Target, the Caenorhabditis homolog of Integrin Cytoplasmic domain-Associated Protein: MTDPKISALYVAVQEINSLIQNGTSCSRSLEEKIVEHLENSQLLGKLPKNNGDSHEEVYMEVTKHGLRISSRRTRLVKLRIPLIELILLTTYADGFGRTNIVFVEKSTTTRYQLHLLQATDDASSNILCNLVKNAFIEAEEASALIEVIEPPSPSIA

Starting design, a 67-residue minibinder: SLTPAEQSMLEAPLRWLIRLLTQAGRRAGASEGEIEEVIRRLGELPVMDAVVVAHQVIDEYRERAAQ

Predicted structure:
């Protein structure tokens, strides 16, 4: 049984070094800060706008092992992200009746990749969010079962 | 008890990361008390901030264990 393939446009990717320093005294959530950053970056011309002529059409697939993004046209895999390195995935409205998908990948110990896509419809974005949520639930449940069966190693003083 | 911080720790990604953090801490030689304090501090953060910090702690423990 193949997993669902979610169609999207791949708008942009941006390397960032910090997700939290913006949080001094600010009451906004991390998700809200990321959305504000992306919207400002597009307004300032630092990232492509959603309506660019040549955004690549991709498929997104979610399994218990992670997120896979492939080109719709060529079928070549663009990106594989282990589930543990997927820091967050969320959606937001673009102000023109479409839904953006943003996810953050941990690429190294100190660097993150911020990926911006646009869903083809609201149902696709909801399905994707549910697939990711369920994948994390399954990974956590599997981790809990392993801990019960295999007792933790003693600490070394 | 169900403080807002404890409720946020019921999120599956954070629960999974806490298990990984505990395993990494034990491999790095951290005491159970040290690990418990880290988990308590994570519970004081909003869920997504806690996820980011948990990743950082796991990296630090893995680096410590590799020395």
């Amino acid at each position: 049984m193949t997993d669902p393939k979610i169609s999207a446009l791949y708008v942009a990717v941006q390397e960032i070094n910090s997700l939290i320093q913006n949080g001094t005294s600010c009451s906004r959530s991390l998700e809200e800060k990321i959305v504000e950053h992306l919207e400002n970056s597009q307004l300032l011309g630092k990232l492509p706008k959603n309506n660019g002529d040549s955004h690549e059409e991709v498929y997104m697939e979610v399994t218990k092992h992670g997120l896979r993004i492939s080109s719709r046209r060529t079928r070549l895999v663009k990106l594989r992200i282990p589930l543990i390195e997927l820091i967050l995935l969320t959606t937001y409205a673009d102000g023109f009746g479409r839904t953006n998908i943003v996810f953050v990948e941990k690429s190294t110990t100190t660097r993150y990749q911020l990926h911006l896509l646009q869903a083809t419809d609201d149902a696709s974005s909801n399905i994707l969010c549910n697939l990711v949520k369920n994948a994390f639930i399954e990974a956590e449940e599997a981790s809990a079962l392993i801990e019960v069966i295999e007792p933790p190693s003693p600490s070394i003083a | 008890s169900l403080t807002p911080a404890e409720q946020s720790m019921l999120e599956a990604p954070l629960r999974w990361l806490i298990r990984l953090l505990t395993q990494a801490g034990r491999r790095a030689g951290a005491s159970e008390g040290e690990i418990e304090e880290v988990i308590r501090r994570l519970g004081e953060l909003p869920v997504m901030d806690a996820v980011v910090v948990a990743h950082q702690v796991i990296d630090e423990y893995r680096e410590r264990a590799a020395q």

The binder met the site with two helices. Helix 1 lay over a hydrophobic patch around target Leu83, Ile84 and Phe136, bordered by the acidic Glu140 and Glu147. Helix 3 reached target Leu19, Ile20, Leu30, Ile84, Ile87, Leu88 and Lys106. All structures and binding changes were computed, not measured in the lab.

## Variant 1: His55Asp

With His55Asp introduced, the predicted verdict for binding was a large impairment. In helix 3, His55 had rested against target Ile84, Ile87 and Lys106 and hydrogen-bonded to the Ile84 backbone. No reliable pose emerged, but a short, charged aspartate plausibly suited those isoleucines poorly. His55 stayed.

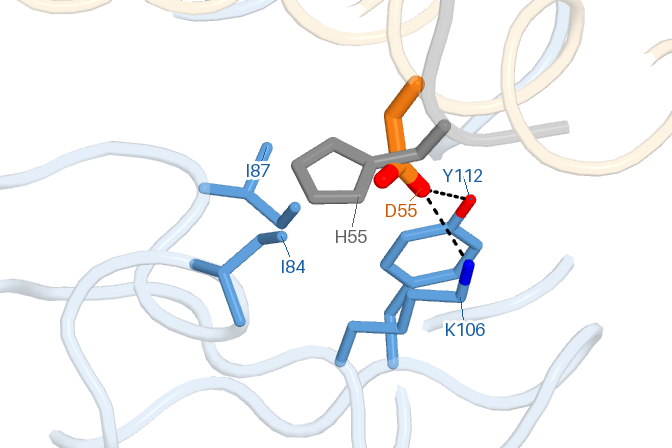
His55Asp near target Ile84, Ile87 and Lys106, with the old side chain gray, the new one orange and target residues blue. Each close-up shows one of several predicted models, with close polar atoms joined by dashes; only those that persist from model to model count as bonds in the text.

## Variant 2: Trp16Val and Leu17Ile

The Trp16Val, Leu17Ile variant was predicted to bind less strongly and was dropped. In helix 1, Trp16 had spanned target Leu83, Ile84, Phe136, Ala139 and Glu140, while binder Leu17 touched target Ile84. The variant could not be placed confidently. Losing the broad ring may have hurt, as may adding β-branched residues to a helix.

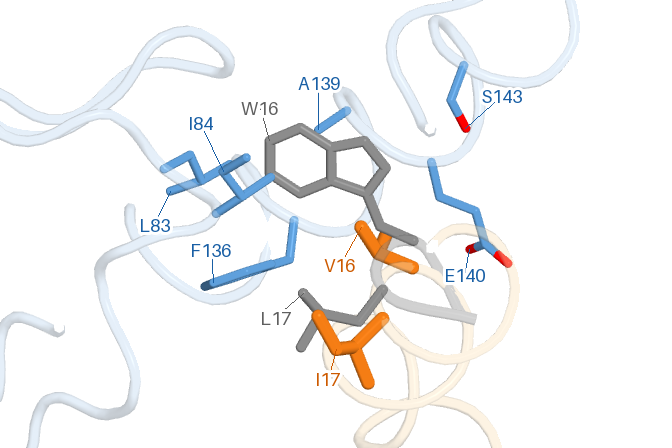
Trp16Val and Leu17Ile near target Leu83, Ile84 and Phe136.

## Variant 3: Ser8Asp

Ser8Asp left modelled binding about as it was and was not kept. Ser8, in helix 1, had lacked a stable partner, whereas aspartate formed a salt bridge with target Lys133. The binder's N-terminal end also gained contacts, but its Arg15 lost a salt bridge to target Glu140, perhaps offsetting the gains.

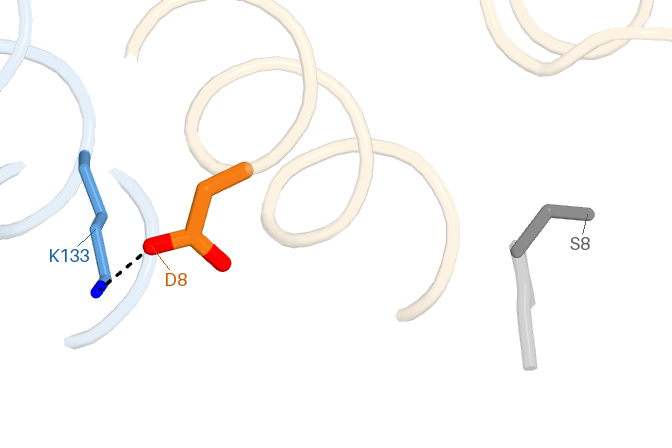
Ser8Asp beside target Lys133, with the old binder laid onto the new pose.

## Variant 4: Asp49Glu and Asp59Glu

Once Asp49Glu and Asp59Glu were in helix 3, predicted affinity was far lower, and the pair was discarded. Asp49 had only grazed target Ile20 and Leu30, while binder Asp59 had formed a salt bridge with target Lys106. Both mutations preserved charge, suggesting that side-chain length mattered, but there was no dependable pose to show how.

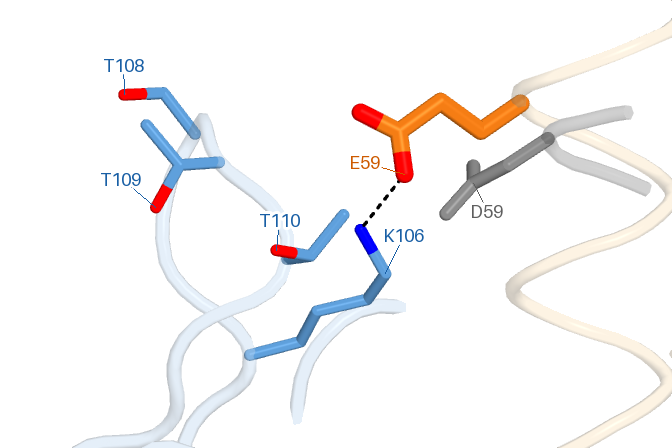
Asp59Glu near target Lys106 and Thr109.

## Variant 5: Trp16Tyr and Val52Leu

The binder bearing Trp16Tyr and Val52Leu was expected to engage the target about as tightly as the running best. Tyrosine held on to target Phe136, Ala139 and Glu140 but missed Leu83 and Ile84. In helix 3, Leu52 kept target Ile20 and traded Leu19 for Tyr112. A smaller aromatic ring seemed adequate, but neither mutation was adopted.

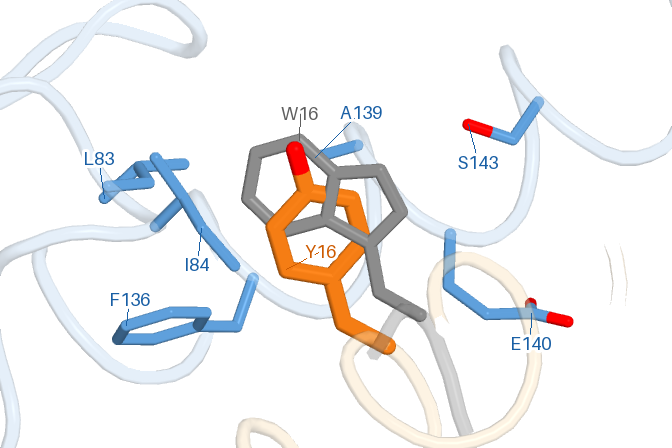
Trp16Tyr near target Leu83, Ile84, Phe136 and Glu140.

## Variant 6: Met9Glu and Asp49Glu

With Met9Glu and Asp49Glu, the computed verdict was a large improvement, and this became the running best. Position 9, in helix 1, had no lasting contact before or after. The longer Glu49 settled against target Ile20, and binder Asp59 gained a hydrogen bond to target Thr109. These modest changes hardly explained so large a gain, and neither mutation could be credited alone. The result did make Asp59Glu the likelier culprit in variant 4.

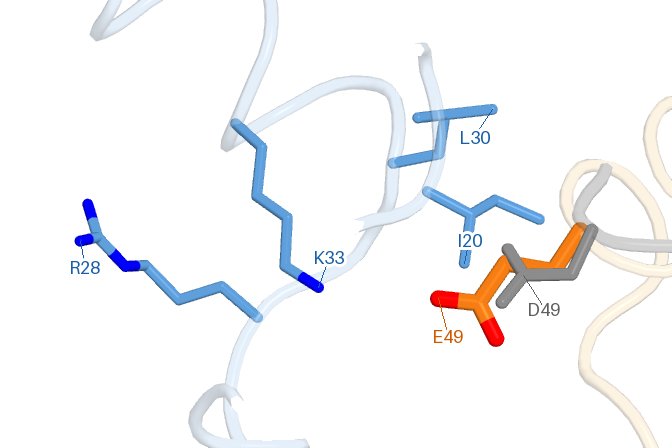
Asp49Glu near target Ile20, Arg28, Leu30 and Lys33.

## Variant 7: Ala12Val and Trp16Gln

The Ala12Val, Trp16Gln variant was predicted to bind far less strongly and was set aside. In helix 1, Ala12 had sat against target Phe136 and Ile137, beside the patch under binder Trp16. Valine may have crowded that spot, and polar glutamine probably replaced the aromatic surface poorly, though no trustworthy pose supported either idea.

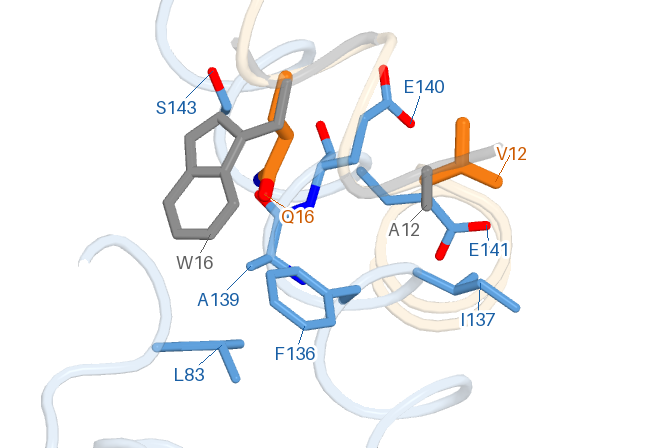
Ala12Val and Trp16Gln laid onto the earlier design's pose, near target Leu83, Phe136 and Ile137.

## Variant 8: Leu20Phe and Arg26Gln

Together, Leu20Phe and Arg26Gln in helix 1 weakened modelled binding, so neither was kept. Phenylalanine touched target Ile84 as leucine had, and glutamine gave up arginine's faint contact with target Pro152 and Ser155. Binder Asp59 also lost its hydrogen bond to target Thr109. The contacts did not reveal which mutation mattered.

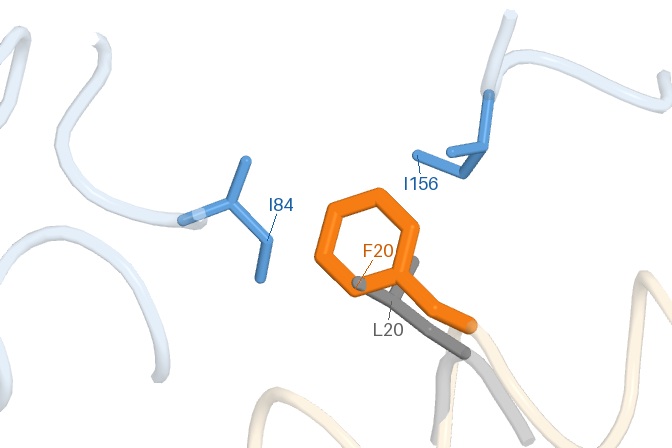
Leu20Phe near target Ile84 and Ile156.

## Variant 9: Pro13Gln

Once Pro13Gln was in the sequence, predicted affinity was far higher, giving a new running best. Glutamine kept proline's contact with target Phe136 and added hydrogen bonds to the backbone of target Leu86 and Ile87. Those bonds probably helped, and removing a proline may also have steadied helix 1. The pose shifted, bringing binder Leu2 against target Glu31, while binder Ala12 lost its packing and Arg15 its salt bridge.

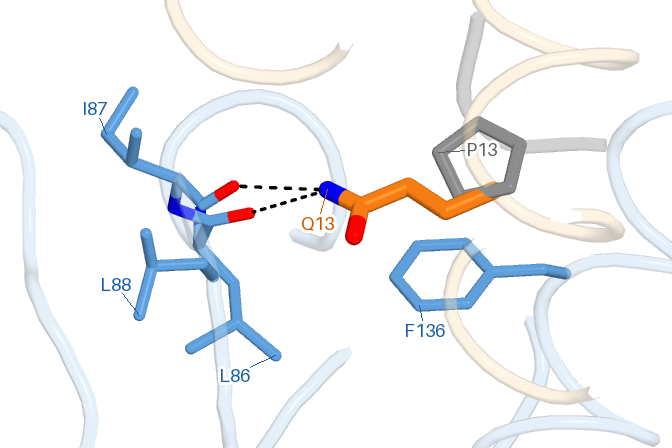
Pro13Gln near target Leu86, Ile87, Leu88 and Phe136.

## Variant 10: Glu9Met and Gln23Arg

The binder bearing Glu9Met and Gln23Arg was predicted to engage the target more tightly than the running best, and replaced it. In the shifted pose, Glu9 had lain against target Val132 and Lys133. The restored methionine also reached target Leu89, Cys129 and Phe136, a largely nonpolar surface likely to favor it. Further along helix 1, Arg23 lost glutamine's hydrogen bond to the target Ser143 backbone and only brushed the surface. Methionine thus seemed the likelier contributor, though it was not tested alone.

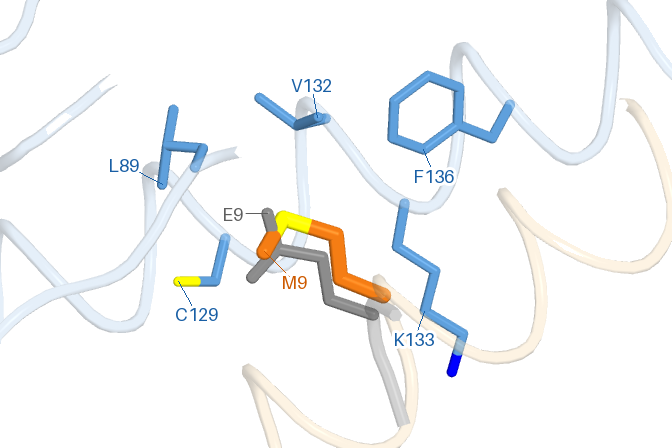
Glu9Met among target Leu89, Cys129, Val132, Lys133 and Phe136.

## Variant 11: Trp16Tyr

With Trp16Tyr alone, the computed verdict was essentially no change, and Trp16 stayed. Tyrosine again kept target Phe136, Ala139 and Glu140 while losing Leu83 and Ile84. Binder Leu20 picked up target Ile84, which may have compensated, although some contacts near the binder's N-terminus were lost.

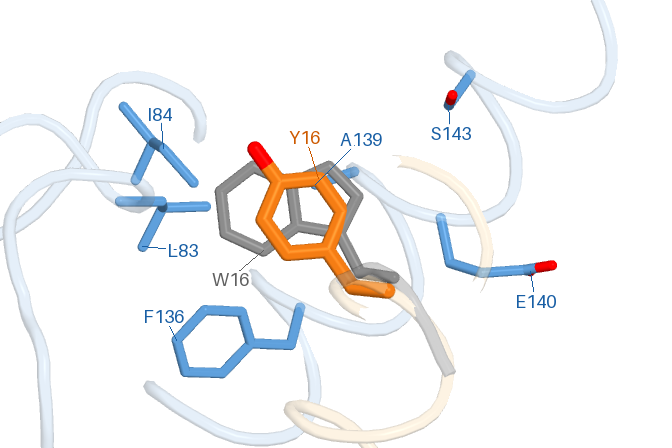
Trp16Tyr near target Ile84, Phe136, Ala139 and Glu140.

## Variant 12: Ser8Glu

The Ser8Glu variant was expected to bind about as strongly and was not retained. Serine had by now formed a hydrogen bond to target Lys133, which glutamate exchanged for a salt bridge. As with aspartate earlier, pairing charges brought no evident benefit, perhaps because water competed for them.

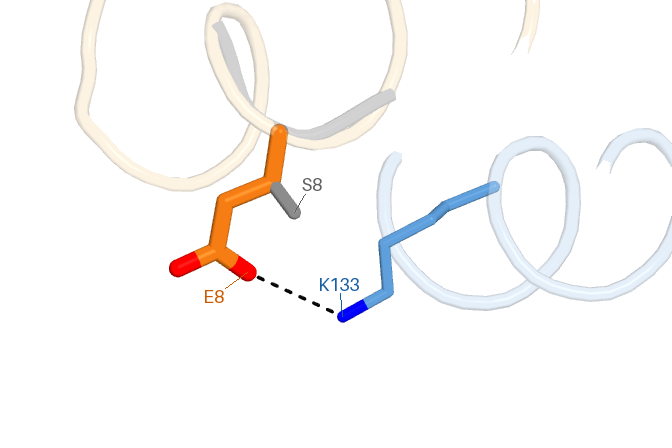
Ser8Glu beside target Lys133.

## Variant 13: Glu6Gln and Met9Leu

Glu6Gln and Met9Leu left predicted binding roughly as it was, and neither was carried forward. Early in helix 1, glutamine removed a like-charge encounter with target Glu31 and still hydrogen-bonded to target Thr91, but no longer to Thr90. Leucine kept all of methionine's partners except target Leu89. Reduced repulsion may have balanced the lost contacts.

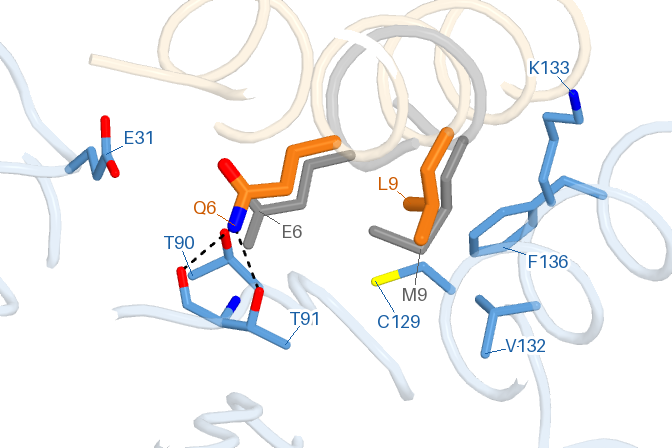
Glu6Gln and Met9Leu near target Glu31, Thr90, Thr91, Val132 and Phe136.

## Variant 14: Ala5Tyr and Gln13Trp

Once Ala5Tyr and Gln13Trp were in helix 1, computed affinity was lower, and both were rejected. Tyrosine lay against target Asn126, Cys129 and Asn130, which alanine had scarcely reached. Tryptophan spread over target Leu86 through Leu89, Val132 and Phe136, but lacked glutamine's hydrogen bonds to the backbone. Binder Ser1 and Leu2 also let go of target Glu31. The extra packing apparently did not repay these losses.

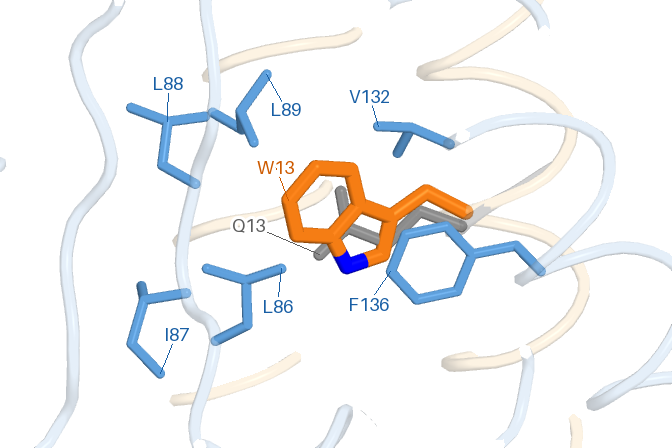
Gln13Trp near target Leu86, Ile87, Leu89 and Phe136.

## Variant 15: Ser8Gln and Arg26Phe

The binder bearing Ser8Gln and Arg26Phe was modelled as holding the target about as tightly as the running best, which stood. Glutamine preserved the hydrogen bond to target Lys133. Phenylalanine lost arginine's contact with target Pro152, suggesting that this contact contributed little.

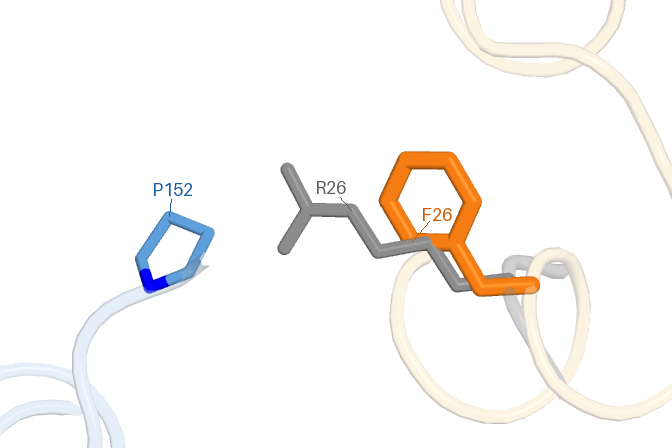
Arg26Phe near target Pro152.

## Variant 16: Ser1Asp

With Ser1Asp introduced, the predicted verdict was no appreciable change, so Ser1 stayed. Either residue at this loop position hydrogen-bonded to target Glu31 through the backbone, which probably made the side chain unimportant. Binder Leu2 stopped packing against target Glu31 without evident cost.

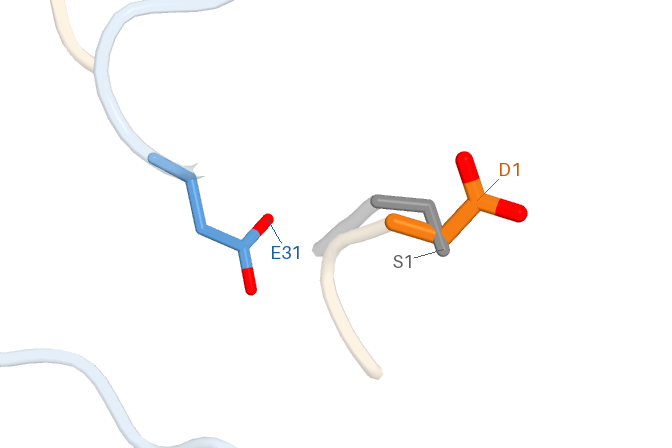
Ser1Asp beside target Glu31.

## The overall best design

The best design was variant 10: SLTPAEQSMLEAQLRWLIRLLTRAGRRAGASEGEIEEVIRRLGELPVMEAVVVAHQVIDEYRERAAQ

It carried Pro13Gln, Gln23Arg and Asp49Glu, with position 9 back at methionine. Its interface was confidently modelled, and its predicted binding was far stronger than the starting design's.

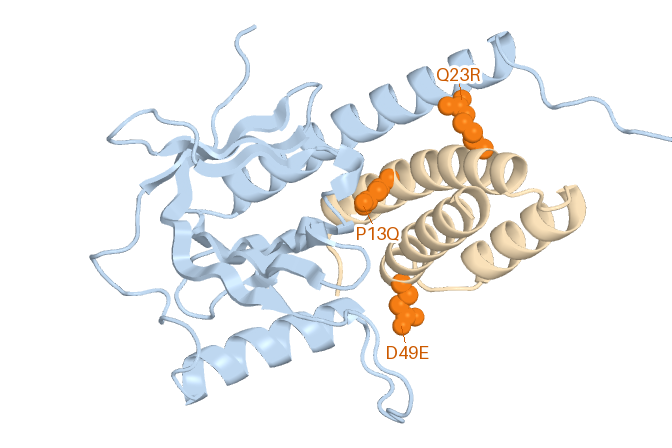
The final complex, with the target pale blue, the binder pale orange and side chains that differ from the start as orange spheres.

## What this target wanted

The predictions favored a helix 1 that combined nonpolar packing around target Phe136 with hydrogen bonds to the backbone of target Leu86 and Ile87. On the binder, that meant glutamine at 13, the only gain traced to a single mutation, with tryptophan or tyrosine at 16 and, in the final pose, methionine or leucine at 9. Binder Arg19 paired with target Glu140 and Glu147 but was never varied.

In helix 3, the favored designs had histidine at 55, glutamate at 49, aspartate at 59 facing target Lys106, and nonpolar residues at 48 and 52. Binder positions 1 and 8 tolerated the polar replacements tried.

The predictions disfavored aspartate at 55. On the weaker evidence of paired mutations, they also argued against a nonaromatic residue at 16, a longer acid at 59 and a bulky ring in place of glutamine at 13.